# Fitting a nanobody to the helices and strands of a histidine kinase domain

A surface made of helices and strands poses a mixed chemical problem: it offers hydrocarbon to bury, backbone groups to pair, and charges that are costly to take out of water. Here that surface belongs to an HWE histidine kinase domain-containing protein from an unclassified Methylobacterium, and the binder is a nanobody.

Target sequence: MGDTADSVEDYRNRLEGRLRALARTQALLTRTANAGVDLATLVREEIGGQVEHDDQYRLSGPELLLVPKAAEVLTLAVHELATNALKYGALAEPHGRVIIAWTGLL

Starting nanobody: QVQLQESGGGLVQPGGSLRLSCAASGDIFDFFPIGWYRQSPGKQRELVATIFILILYLHVYSVKGRFTISRENAKNAWYLQMNSLKPEDTGVYYCHADSDGGRESWGQGTQVTVSS

Predicted starting complex, target first:
Amino acid sequence: MGDTADSVEDYRNRLEGRLRALARTQALLTRTANAGVDLATLVREEIGGQVEHDDQYRLSGPELLLVPKAAEVLTLAVHELATNALKYGALAEPHGRVIIAWTGLL
Amino acid sequence: QVQLQESGGGLVQPGGSLRLSCAASGDIFDFFPIGWYRQSPGKQRELVATIFILILYLHVYSVKGRFTISRENAKNAWYLQMNSLKPEDTGVYYCHADSDGGRESWGQGTQVTVSS
Repeated sequence: MGDTADSVEDYRNRLEGRLRALARTQALLTRTANAGVDLATLVREEIGGQVEHDDQYRLSGPELLLVPKAAEVLTLAVHELATNALKYGALAEPHGRVIIAWTGLL
Repeated sequence: QVQLQESGGGLVQPGGSLRLSCAASGDIFDFFPIGWYRQSPGKQRELVATIFILILYLHVYSVKGRFTISRENAKNAWYLQMNSLKPEDTGVYYCHADSDGGRESWGQGTQVTVSS
């Protein structure tokens, strides 16, 4: 029999992280009266709060205004990207750096 | 449960190229990131590159301009093209996918050795 207490805590923490990410995006949408969220702003909100230095990431891509539904989907994707970058070393160290890029094909 | 299998590793000289492939058996959700990670001797597993659908991707800076991640949804597969390989790229490379319900799936690993 495995110890399920740590796996339940891990599941709870991942769920909480996803919910907090969605709450941040909802706040952004509310500020724009649900007109949309710029993808770079969404990425910056998700990554910027997790790094020690702003020079640990670079963003590259065209301006993309996301309708509310697209913003929710991409929030979860960006949250998972950021979480993995932190968990697996790329953003966990002050010298670690990443490049996040996108195209205009949605 | 999704099973992942890497291929394409091997021994290569510095400056050489390799193309890693990951084949998935089972459903990979289109809206979850997939990626490549590596583990060098004596180090922890680290993120190399990740991609969401075909439009949003992240690379660690150390591989900028040298490695390219790509995805073929119709084949349930993704790839890492590795160019200008350096000895510090040596390690075991794993493909990775998030599965339904938040469980991570990992391959068994493929060895890449860059030896002068």

Numbering is sequential along each chain, with no antibody scheme applied. All structures and effects below are computed predictions, untested by experiment. Each variant is made from the running best, initially the starting nanobody, and compared with it. Replacements always refer to the binder.

## L56F + L58K

What happens when two CDR2 leucines become phenylalanine and lysine?

Result: Predicted binding is much weaker. Binder L56 originally packs against target L81 and W102, and binder L58 against target V98 and I100. The variant has no reliable pose. Added bulk or a buried charge could each be responsible.

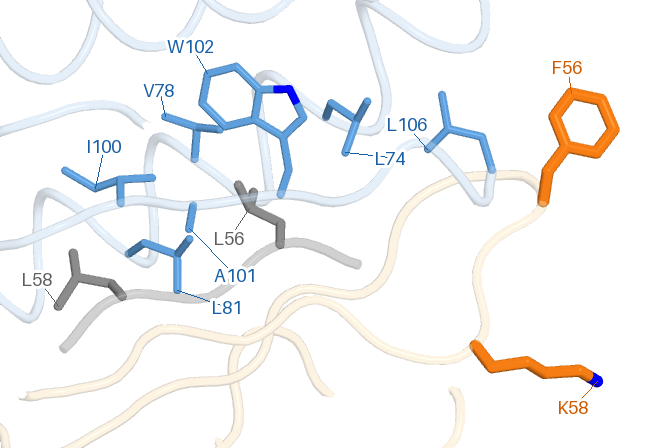
L56F + L58K overlaid on the earlier pose near target L81, I100 and W102, with old side chains gray, new ones orange and target residues blue. Here and below, any dashes link polar atoms that lie close in one sampled model; the text counts only contacts that most of the models share.

## Y57D

Can aspartate stand in for tyrosine in CDR2?

Result: Y57D is expected to reduce affinity sharply. Binder Y57 makes a backbone hydrogen bond with target A101, while the variant cannot be placed confidently. Aspartate has the same backbone groups, so perhaps the tyrosine side chain helps hold this segment in shape.

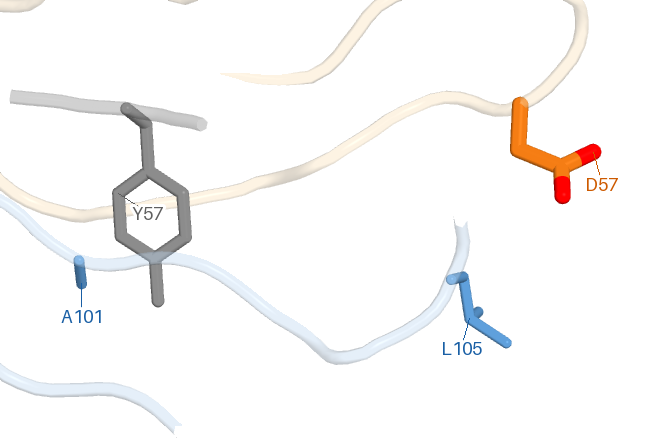
Y57D overlaid on the earlier pose beside target A101 and L105.

## P33V

Is valine equivalent to proline in CDR1?

Result: The variant is predicted to bind more weakly. Binder P33 rests against target helix residues E80 and L81; with valine, the pose is uncertain. Both are small and nonpolar, suggesting that proline's backbone constraint matters.

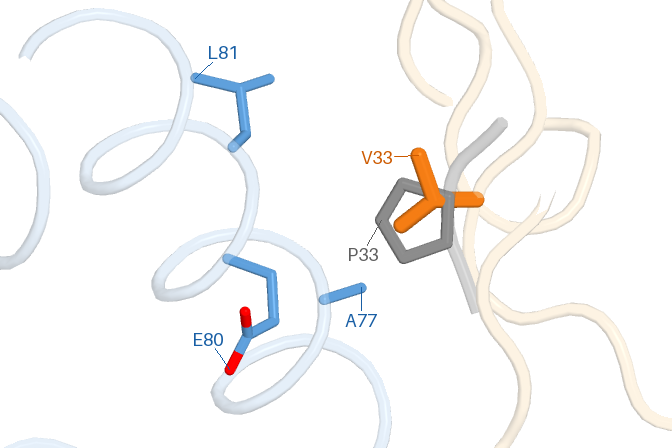
P33V near target A77, E80 and L81.

## I55V + L56S

What follows from shortening adjacent CDR2 side chains?

Result: The pair is expected to hurt binding greatly. Binder I55 packs against target L105 and L106 and pairs its backbone with T103, while binder L56 covers target L81 and W102. No dependable pose remains. Lost hydrophobic surface is a plausible cause, though the replacements cannot be separated.

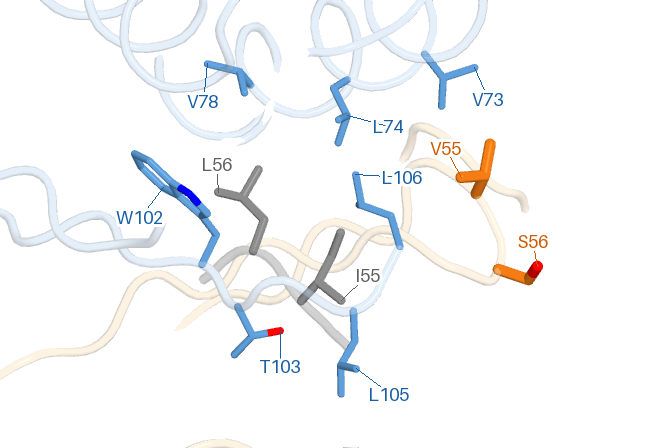
I55V + L56S overlaid on the earlier pose near target W102, T103, L105 and L106.

## F31Y + L54P

How does the binder respond to a hydroxyl in CDR1 and a proline in CDR2?

Result: Predicted binding is about the same, and the start remains the running best. Binder F31 and L54 only graze target V73 and T103, respectively, and neither new residue makes a lasting contact. Elsewhere, binder D98 gains a salt bridge with target R14, while binder P33 loses target L81.

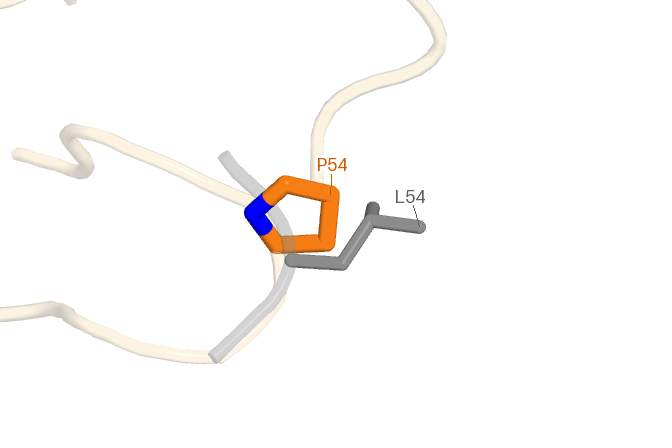
L54P, with no target residue close enough to draw.

## F52D + E104D

What does aspartate do at both 52 in CDR2 and 104 in CDR3?

Result: Predicted binding is far weaker. Binder F52 covers target V73, L74 and A77, and binder E104 forms a salt bridge with target K87 and a hydrogen bond with Y88. The variant's placement is unreliable. A carboxylate on that nonpolar helix face seems the likelier problem, although shortening E104 may contribute.

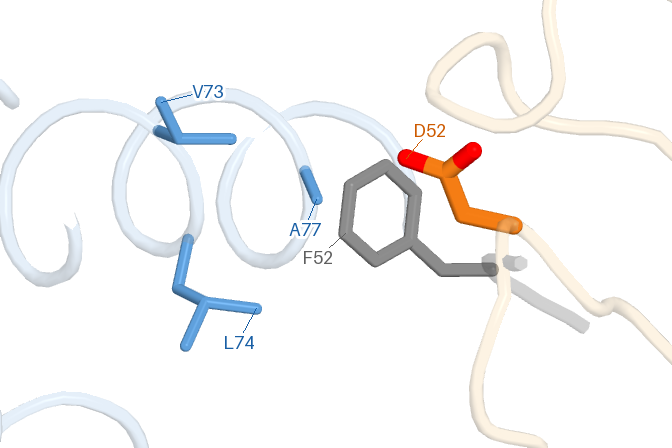
F52D overlaid on the earlier pose against target V73, L74 and A77.

## I55M

Does a flexible methionine differ from isoleucine here?

Result: Expected affinity is essentially unchanged, so the running best stays. Binder M55 keeps the backbone bond to target T103 but loses the packing on L105 and L106. Those isoleucine contacts appear dispensable.

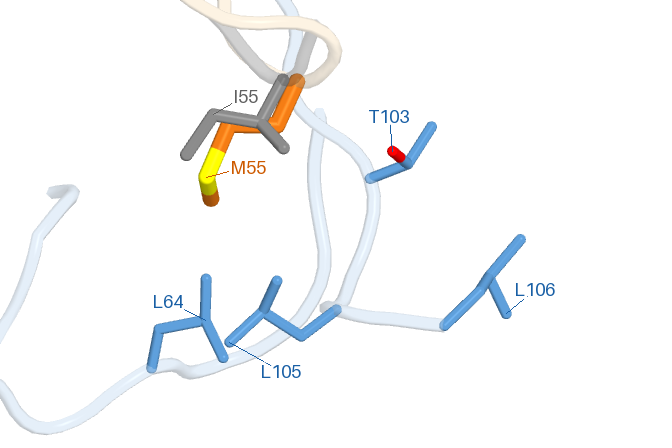
I55M near target L64, T103, L105 and L106.

## L56K + G101V

What comes of lysine in CDR2 together with valine in CDR3?

Result: The variant is predicted to bind much more weakly. Binder G101 only brushes target Y11, whereas L56 sits against target L81 and W102. With no trustworthy new pose, a charge among those hydrophobic residues is the natural suspect, but losing glycine's flexibility could also matter.

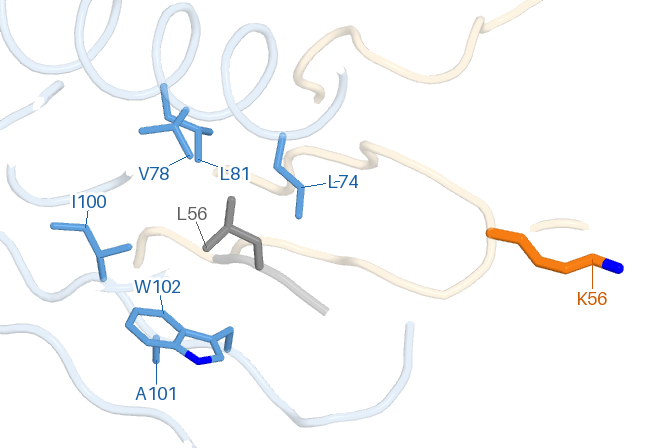
L56K overlaid on the earlier pose near target L81 and W102.

## L58R

Can arginine's long side chain take the place of leucine?

Result: L58R is expected to reduce affinity greatly. Leucine packs against target strand residues V98 and I100, and the arginine variant finds no convincing pose. This single replacement suggests that the patch rejects a positive charge, which would also fit the variant containing L58K.

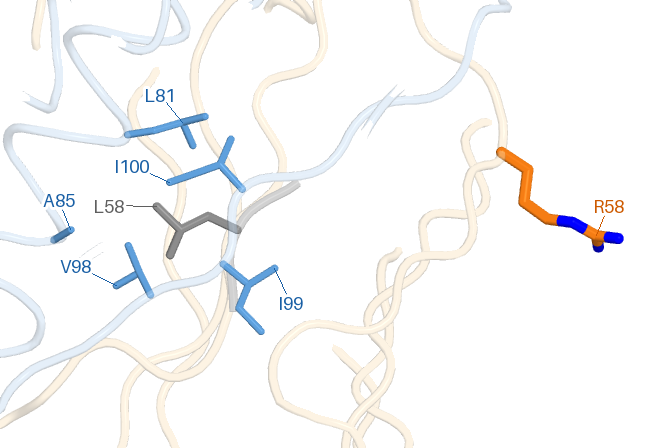
L58R overlaid on the earlier pose near target L81, V98 and I100.

## D98N

What happens when an acid in CDR3 becomes an amide?

Result: Predicted binding is stronger, and D98N joins the running best. Binder D98 lies close to the like charge of target E80, while N98 makes no steady contact, so relief of repulsion is the likely benefit. Binder F32 also gains packing on target R18 and E80, and binder P33 on target A77, although binder T50 loses target L81.

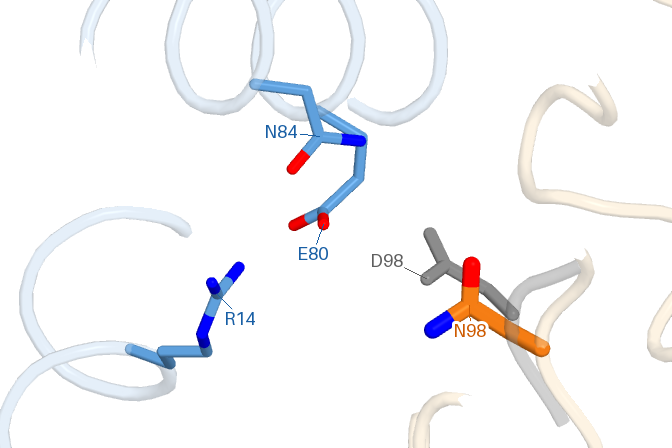
D98N near target R14, E80 and N84.

## F31I

Does it matter whether this CDR1 side chain is aromatic?

Result: F31I is expected to hurt binding. In the running best, binder F31 packs on target V73; isoleucine merely skims A77, and binder P33 loses its A77 contact. The shorter, branched side chain may fit the helix less well, despite a new hydrogen bond from binder N98 to target N84.

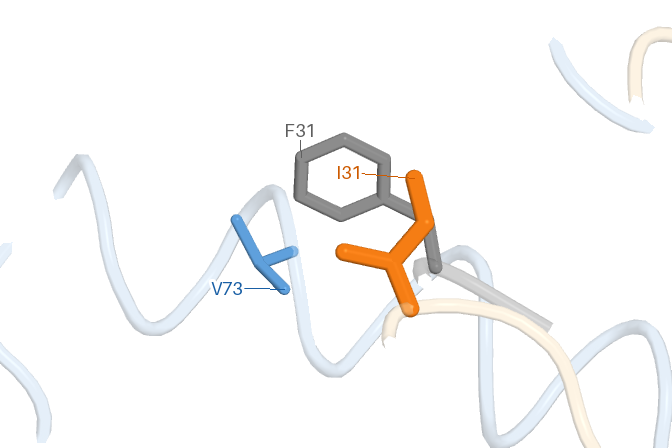
F31I beside target V73.

## L58M

How does methionine fare in place of leucine 58?

Result: Predicted affinity holds about level, and leucine is kept. Both side chains pack on target L81, V98 and I100. Set beside L58R, this suggests that nonpolar character matters more here than exact shape.

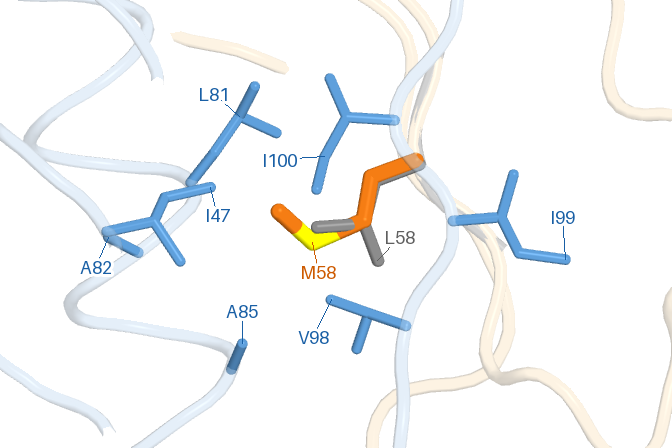
L58M among target L81, V98 and I100.

## E104Q

What is the effect of neutralizing this CDR3 glutamate?

Result: The variant is predicted to bind about as tightly and is not carried forward. Binder Q104 gives up the salt bridge to target K87 and the hydrogen bond to Y88, packing on R14 instead. The binder's G102 backbone gains a hydrogen bond to target R18, so new contacts may offset the loss.

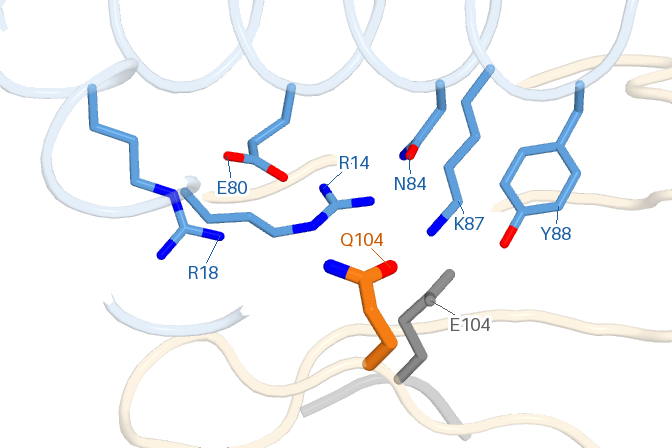
E104Q near target R14, K87 and Y88.

## P33S + L56Y

What do hydroxyl-bearing residues do at these CDR1 and CDR2 positions?

Result: Predicted binding is much weaker. Binder P33 contacts target A77, E80 and L81, and binder L56 contacts target L81 and W102. The variant lacks a credible pose. Serine frees the backbone and tyrosine may crowd the interface; either could be costly.

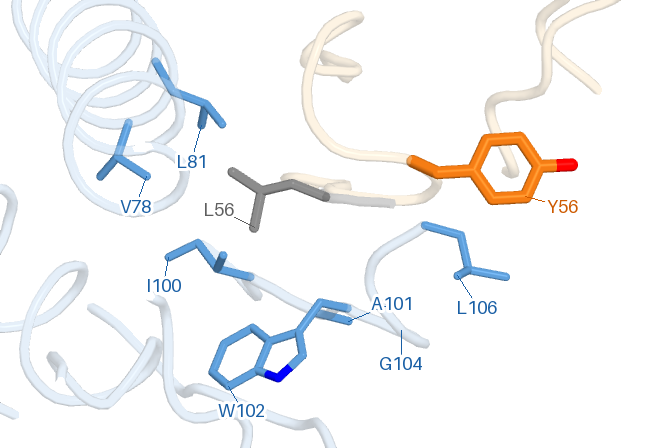
L56Y overlaid on the earlier pose near target L81 and W102.

## F31L + L56T

How do leucine at 31 and threonine at 56 work together?

Result: They are expected to reduce affinity substantially. Binder L31 still packs on target V73, but T56 exchanges target L81 for L64 while keeping W102. The pose shifts, and the backbone bond between binder I55 and target T103 disappears. Threonine may be too small to hold CDR2 in place, though F31L could share the blame.

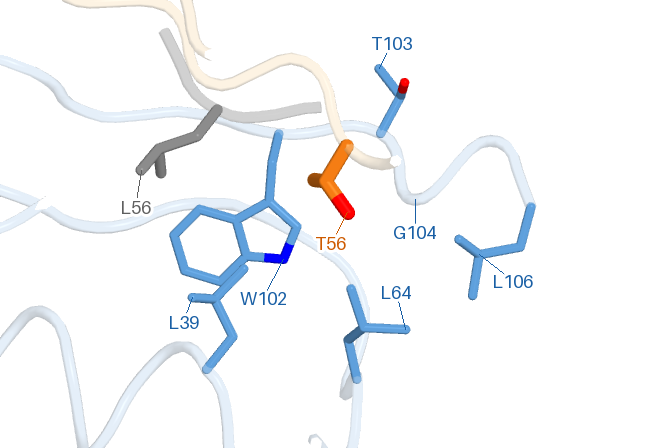
L56T near target L64 and W102, with the old binder overlaid on the new pose.

## F52P + G101F

What if CDR2 loses a phenylalanine and CDR3 gains one?

Result: The variant is predicted to bind far more weakly. Binder G101 has no regular target partner, while F52 covers target V73, L74 and A77. No pose is well supported afterward. As with F52D, losing the ring may be decisive, but neither variant isolates it.

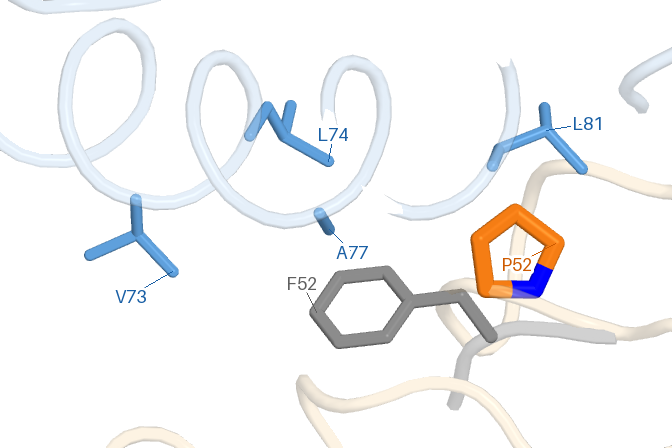
F52P near target V73, L74 and A77.

## L56P + Y57H

How does CDR2 respond to proline followed by histidine?

Result: Predicted binding is weaker. The pose moves: binder P56 makes no stable contact in place of leucine's packing, and H57 only grazes target A101 and its neighbors. The backbone bonds to target A101 and T103 are lost. Proline, which lacks an amide hydrogen and suits strands poorly, may disrupt the pairing.

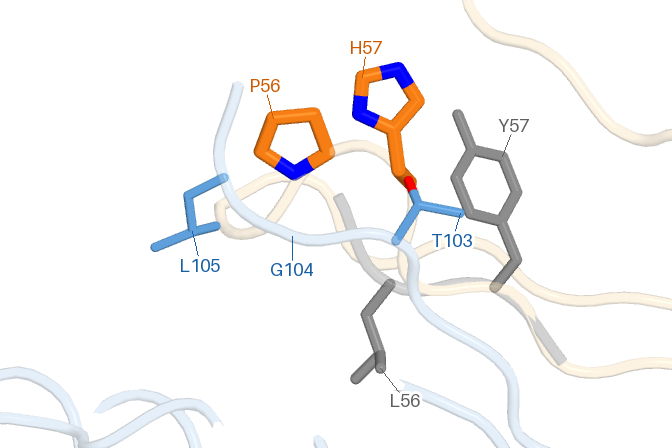
L56P + Y57H near target T103, G104 and L105, with the old binder overlaid on the new pose.

## I55F + G101S

What follows from an aromatic ring at 55 and serine at 101?

Result: The pair is expected to enhance affinity, and both replacements enter the running best. Binder I55 packs only on target L105, whereas F55 reaches L39, L64, L74, W102, T103, L105 and L106 and keeps the T103 backbone bond. Position 101 has no steady contact before or after. The ring probably helps by filling a hydrophobic pocket, although an indirect contribution from serine cannot be excluded.

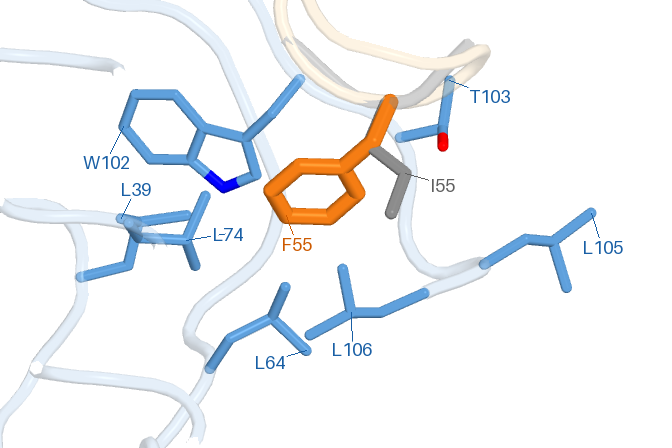
I55F among target L39, L64, L74, W102 and L106.

## F32L + Y57S

What happens when two aromatic residues become leucine and serine?

Result: Predicted binding is far weaker. Binder F32 packs on target R18 and E80, which leucine hardly reaches. Binder S57 retains the backbone bond to target A101, yet nearby binder F55 loses its packing on target L39, L64 and T103. Either ring could be needed, and tyrosine supporting CDR2 would also fit Y57D.

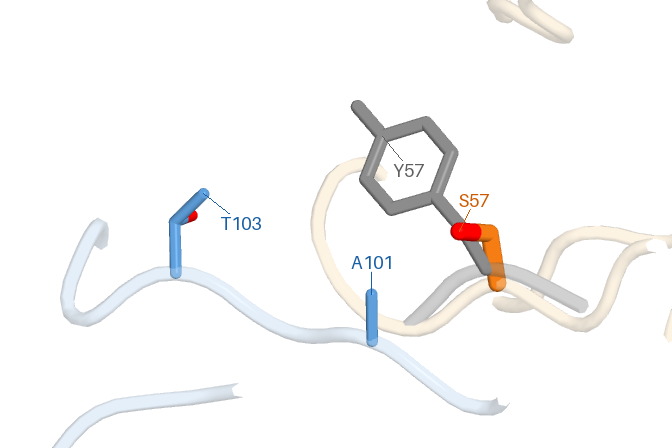
Y57S beside target A101 and T103.

## What this target wants

The overall best design carries I55F + D98N + G101S and is predicted, with a confidently modelled interface, to bind much more tightly than the start.

Final nanobody: QVQLQESGGGLVQPGGSLRLSCAASGDIFDFFPIGWYRQSPGKQRELVATIFILFLYLHVYSVKGRFTISRENAKNAWYLQMNSLKPEDTGVYYCHANSDSGRESWGQGTQVTVSS

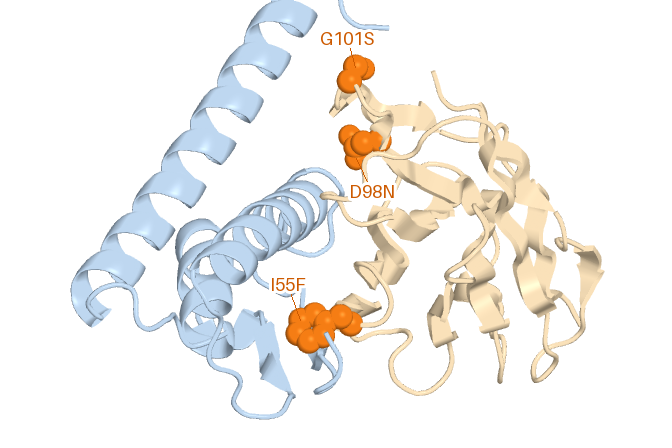
The final complex, with the target pale blue, the binder pale orange and side chains differing from the start as orange spheres.

The predictions favor a binder that pairs its backbone with the target's strand edge and buries nonpolar side chains alongside. Binder F55, Y57, H59 and Y61 bond through their backbones to target T103, A101, I99 and R97, respectively. Position 55 appears to suit a large aromatic ring, and 58 accepts leucine or methionine. Leucine at 56 and phenylalanine at 52 are worth keeping, since every variant altering them is predicted to bind more weakly, though always with a second replacement present.

Against the helices, the predictions favor phenylalanine at binder 31 and probably 32, proline at 33, and a neutral residue at 98 near target E80. Framework Y37, L47 and W106 gather around target Y88, while the salt bridge from binder E104 to target K87 seems optional.

The changes to avoid are those that put charge against the hydrophobic patches, trim their packing partners, or remove binder Y57, whose value its backbone bond alone does not explain.